Mutating a minibinder against glycine cleavage system protein H

The target was bacterial glycine cleavage system protein H.

Target sequence: MAKHESAWKTMLNFYKAERAEEKAPMMYQDVWLKTKSHQRLILGLTDSAKAELTTVTAIDWPSVGTELAAGDPLVTLHGATTKKVVTTPFSGTVTAVNADLNTNPSPITTNVQKDNWLVKLRAQ

Starting binder sequence: NPKKLSQSERIAIFKEINLLKRFKKYVKEKGNLSEETRKELKEYFRKEKEYLKELAGDDSILIELLQ

All structures and binding effects described here came from computation rather than measurement.

With binder Tyr44 changed to Phe, the predicted association with the target seemed to hold. Either ring rested against target Met11, suggesting that the hydroxyl added little. The starting sequence remained the working design.

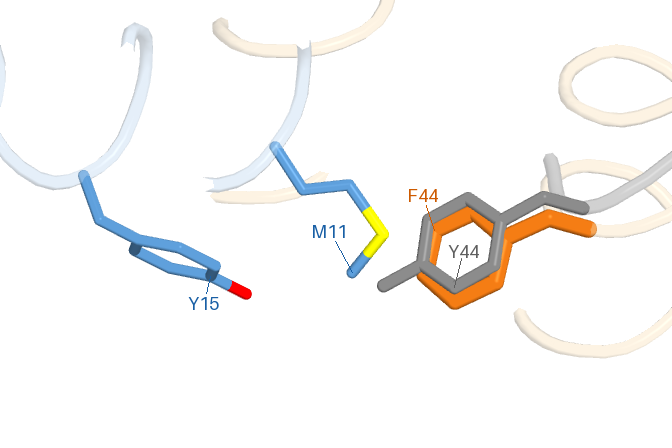
Tyr44 to Phe beside target Met11 and Tyr15, with the old side chain gray, the new one orange and target residues blue. Dashes in these pictures mark polar contacts in a single prediction; only those that persist from model to model count as bonds in the text.

Following Asn18 to Phe, the complex showed improved predicted binding. In the binder's first helix, Asn18 had touched target Met26 and hydrogen-bonded to the Met27 backbone. Phe instead lay against target Pro25 and Met26, so nonpolar contact probably outweighed the lost bond. This mutant became the working design.

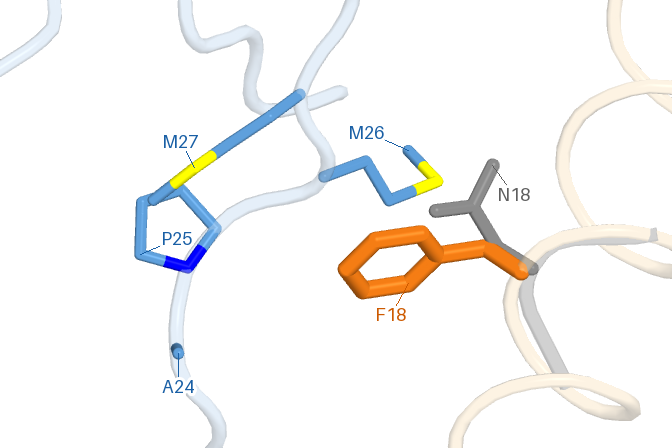
Asn18 to Phe beside target Pro25, Met26 and Met27.

In predicted binding, Phe23 to Ile was neither a gain nor a loss. The smaller side chain lost target Thr10 but retained Met11 and Phe14, suggesting that a ring was optional here. The mutation was not kept.

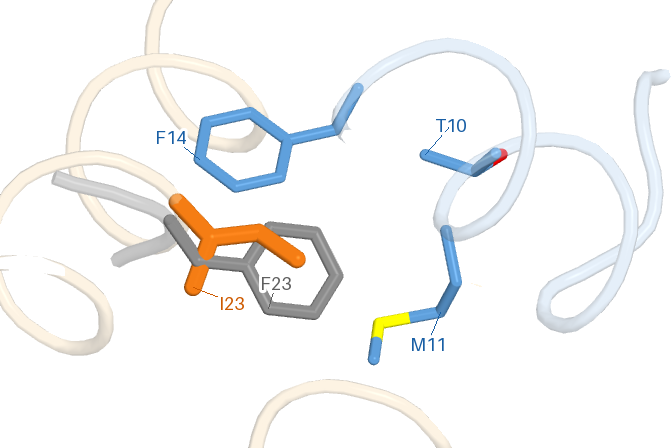
Phe23 to Ile beside target Thr10, Met11 and Phe14.

With Gln7 to Lys and Ile11 to Trp, the modelled association deteriorated. Trp reached beyond target Phe90 to Met26, Thr35 and Leu41, but Lys gave up glutamine's hydrogen bonds to target Ser91, and binder Lys15 lost its bond to target Thr35. Lost bonds or crowding could have been responsible, and both mutations were discarded.

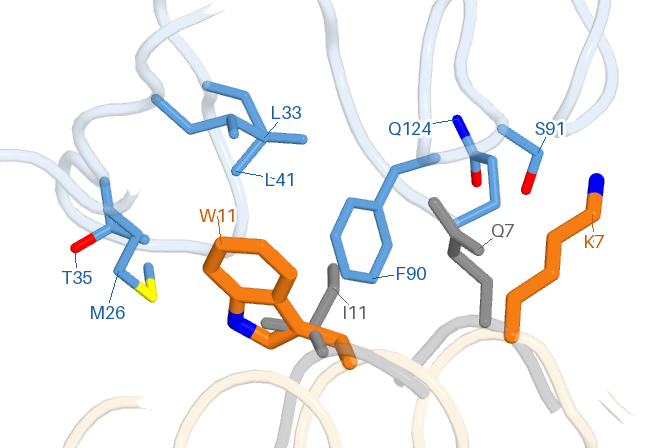
Gln7 to Lys and Ile11 to Trp near target Thr35, Phe90 and Ser91.

Following Phe14 to Val in the binder, predicted binding was essentially unchanged. Val retained target Met26 and Phe90 while losing Tyr28 and Leu33, which this position apparently did not need. The working design stayed as it was.

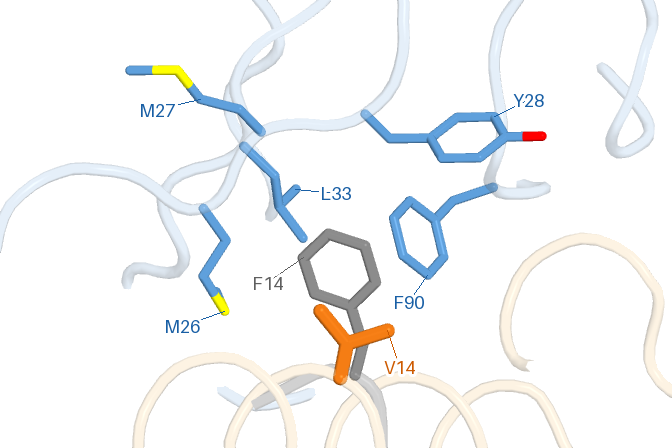
Binder Phe14 to Val among target Met26, Tyr28, Leu33 and Phe90.

Lys15 to Gln neither raised nor lowered the expected binding and was set aside. Gln still touched target Met26 but lost the hydrogen bond to Thr35, so that bond seemed dispensable.

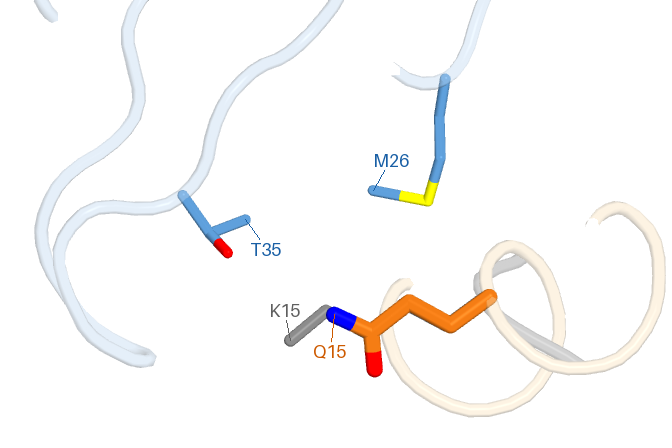
Lys15 to Gln beside target Met26 and Thr35.

With Tyr44 to Arg, the computed association held. Arg met target Met11 just as Tyr and Phe had, suggesting a tolerant position in the second helix. The working design retained Tyr.

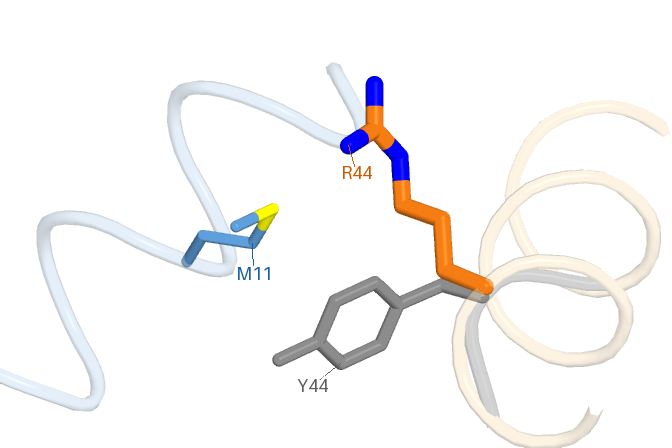
Tyr44 to Arg beside target Met11.

Following Phe18 to Tyr, Phe23 to Leu and Leu65 to Ile, the complex showed about the same predicted binding. Tyr retained target Met26, Leu retained target Met11 and Phe14, and Ile stayed against target Tyr28. These conservative mutations lost contact with target Pro25 and Thr10 at no apparent net cost, and none was kept.

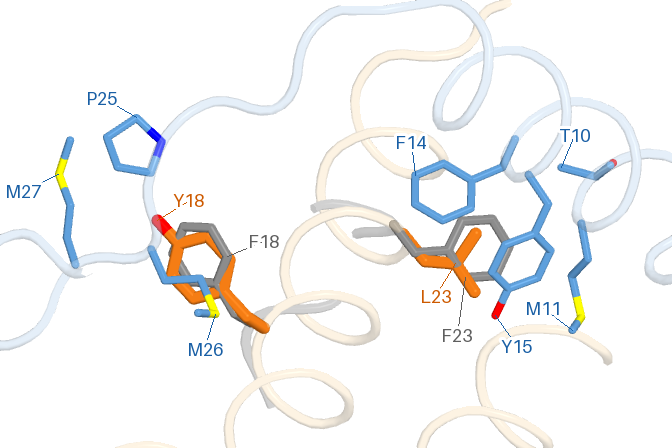
Phe18 to Tyr and Phe23 to Leu near target Met11, Phe14, Pro25 and Met26.

For predicted binding, combining binder Phe14 to Met, Phe18 to Asn and Thr37 to Ser was a step backward. Met lost target Met26 and Leu33, while Asn and Ser added hydrogen bonds to the target backbone at Met27 and Ala7, respectively. Removing the previously helpful Phe18 ring was a plausible cause, though not an isolated one. The mutant was dropped.

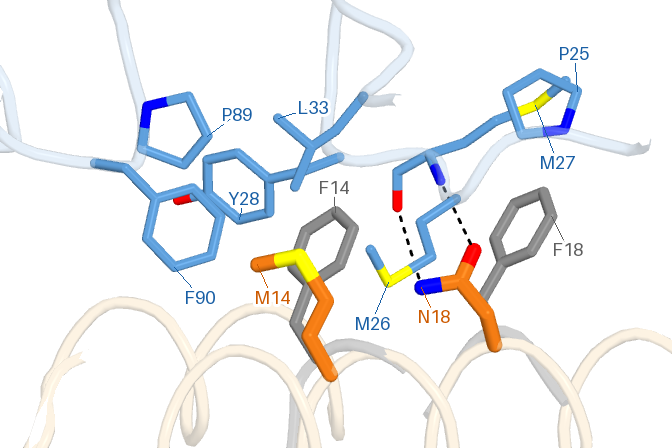
Binder Phe14 to Met and Phe18 to Asn near target Met26, Met27, Tyr28 and Phe90.

With binder Phe14 to Met alone, the predicted association improved. Met touched target Met26 and Phe90, while binder Phe18 gained contact with target Met27. Val had done the same without benefit, so the contacts did not fully explain the gain. Met14 entered the working design, and the preceding setback now seemed to involve its companion mutations.

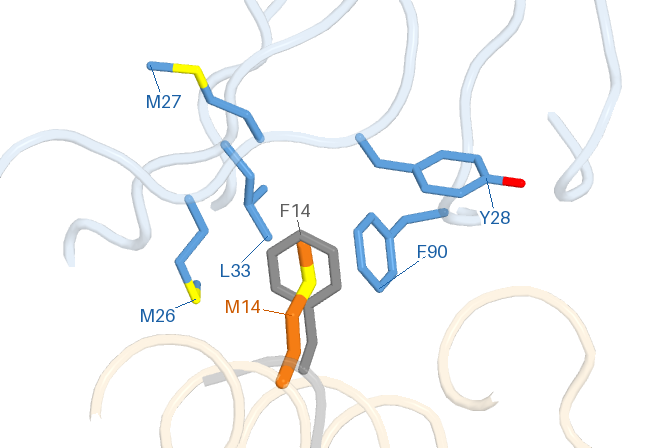
Binder Phe14 to Met among target Met26, Tyr28, Leu33 and Phe90.

Following Leu41 to Glu, the complex showed impaired predicted binding. Leu had reached from the second helix to target Ala7 and Thr10, whereas Glu met only Ala7. A charge was probably costly against this largely nonpolar patch, and Leu was retained.

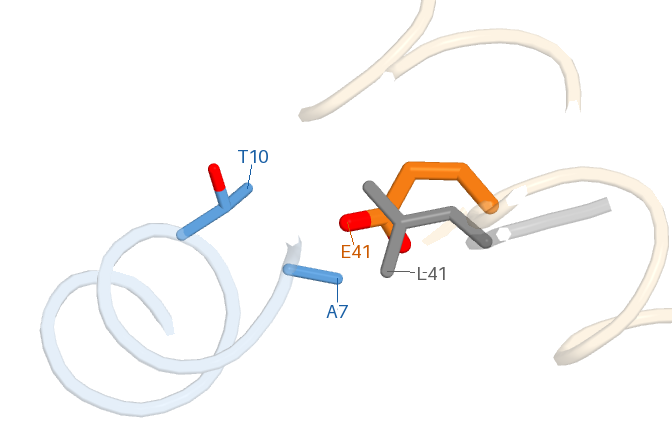
Leu41 to Glu beside target Ala7 and Thr10.

Together, Tyr26 to Phe, Tyr44 to Met and Glu64 to Val were neither a gain nor a loss in computed binding. Phe preserved contact with target Thr10, Asn13 and Phe14, and Met with target Met11. Val touched target Tyr28 without glutamate's hydrogen bond. The same surfaces stayed largely covered, and the mutant was not adopted.

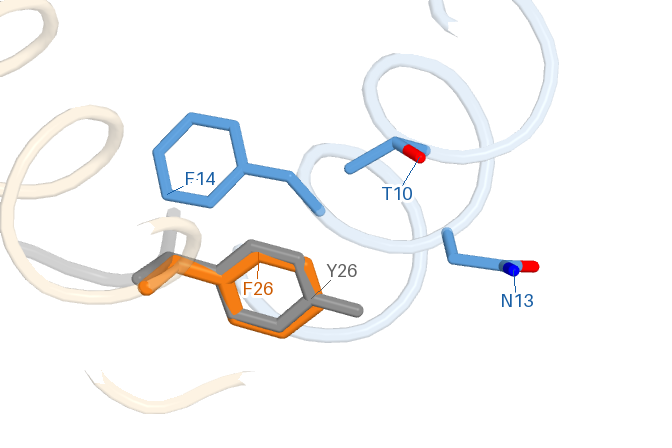
Tyr26 to Phe beside target Thr10, Asn13 and Phe14.

With Ile61 to Tyr and Glu64 to Asn, the modelled association deteriorated sharply. In the third helix, Tyr added target Phe90 to its neighbors Tyr28 and Pro89, while binder Arg10 lost contact with that same Phe90. Asn only grazed target Tyr28 and lost the hydrogen bond. Crowding, a looser hold on Tyr28 or both might have been responsible, and neither mutation was kept.

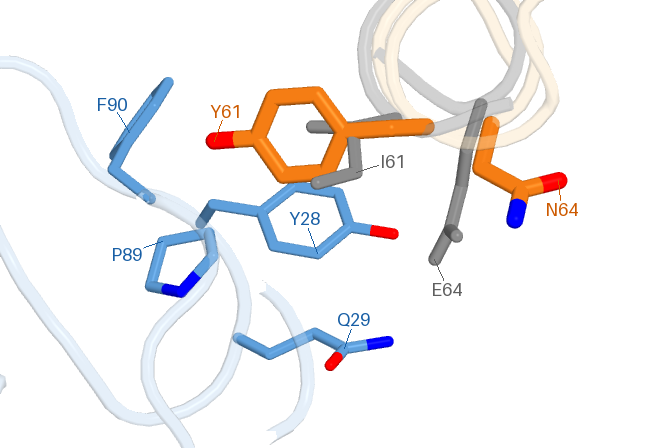
Ile61 to Tyr and Glu64 to Asn near target Tyr28, Pro89 and Phe90.

Following Ser8 to Lys, Leu19 to Lys and Phe23 to Ile, predicted binding improved. Lys8 reached target His38, where Ser had lacked a steady partner. Lys19 retained target Phe14 but lost Tyr15 and Glu18, and Ile23 again lost target Thr10. Since Ile23 alone had been neutral earlier, the lysines may have contributed, but neither was tested separately. All three joined the working design.

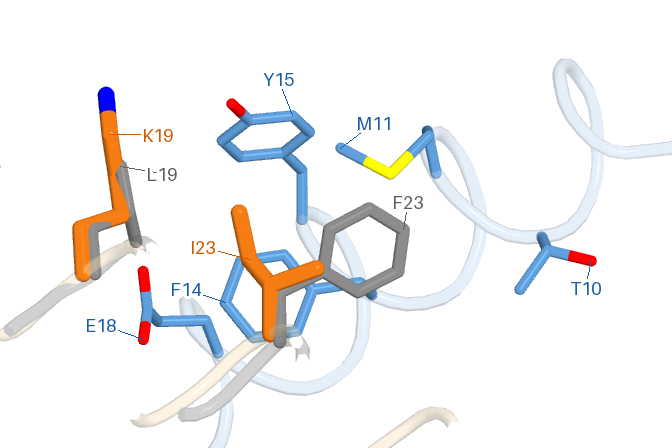
Leu19 to Lys and Phe23 to Ile near target Met11, Phe14, Tyr15 and Glu18.

In expected binding, Arg10 to Met with Tyr26 to Phe was an improvement over the working design. Met stayed against target Phe90 but lost arginine's hydrogen bond to the Pro89 backbone, and Phe kept tyrosine's partners. No new contact explained the gain, although less polar side chains may have been easier to bury. Both were carried forward.

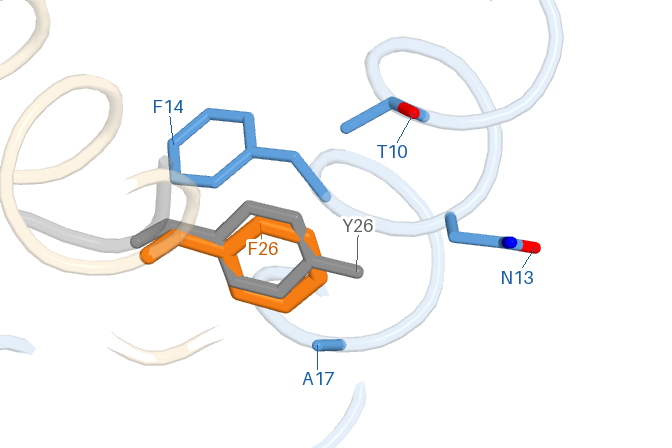
Tyr26 to Phe beside target Thr10, Asn13, Phe14 and Ala17.

With Gln7 to Glu, Lys19 to Leu and Ile23 to Phe, the predicted association became far weaker. Glu preserved hydrogen bonding to target Ser91, and the reversions restored contact with target Thr10, Tyr15 and Glu18, so the contacts offered no clear explanation. A negative charge beside target Phe90 may have been costly, but the reversions could also have mattered. The mutant was rejected.

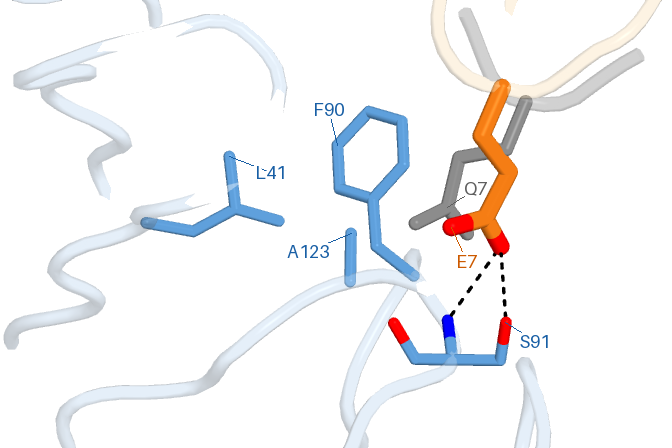
Gln7 to Glu near target Leu41, Phe90, Ser91 and Ala123.

Following Arg22 to Glu, the complex showed impaired computed binding. Arg had lain against target Phe14 and formed a salt bridge with Glu18. Reversing the charge removed both interactions and probably introduced repulsion. The binder shifted, pulling its Lys19 and Ile23 off target Phe14. Arg22 was retained.

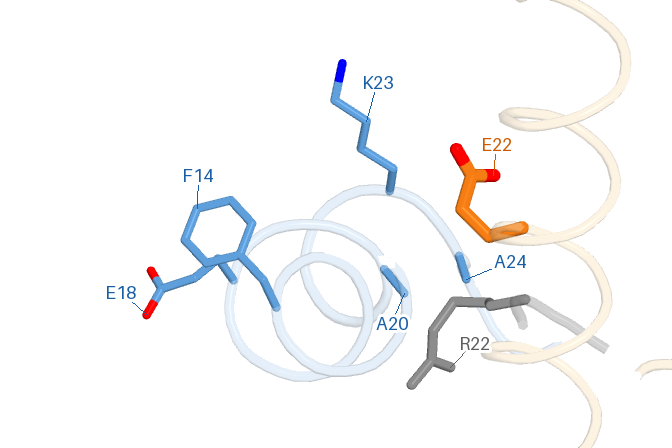
Arg22 to Glu near target Phe14, Glu18, Ala20, Lys23 and Ala24.

The best design carried Ser8 to Lys, Arg10 to Met, Phe14 to Met, Asn18 to Phe, Leu19 to Lys, Phe23 to Ile and Tyr26 to Phe. Its predicted binding was far better than that of the starting design, and its interface was modelled with confidence.

Final binder sequence: NPKKLSQKEMIAIMKEIFKLKRIKKFVKEKGNLSEETRKELKEYFRKEKEYLKELAGDDSILIELLQ

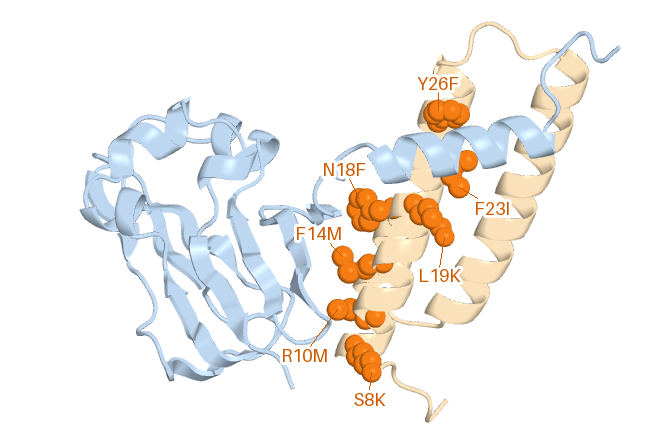
The final complex, with the target pale blue, the binder pale orange and the mutated side chains as orange spheres.

Overall, the predictions favored a first helix that covered two nonpolar patches on the target. Around target Met26 and Phe90, the binder used Met10, Ile11, Met14 and Phe18, with Met14 and Phe18 each supported by a single mutation. Around target Thr10, Met11 and Phe14, it used hydrophobic Ile23 and Phe26, backed by Leu41 from the second helix. Polar anchors accompanied these patches: binder Gln7 hydrogen-bonded to target Ser91, and positively charged binder Arg22 paired with target Glu18. In the third helix, Ile61, Glu64 and Leu65 covered target Tyr28. Binder Lys8 and Lys19 were favored only as part of a group, while positions 15, 23 and 44 tolerated the alternatives tried.

The predictions argued against a negative charge at binder position 22 or 41. Less directly, because these mutations came in combinations, they also disfavored a charge at position 7, bulky aromatics at 11 or 61, and Asn at 64. Suitable chemistry on each patch appeared to matter more than simply adding contacts or hydrogen bonds.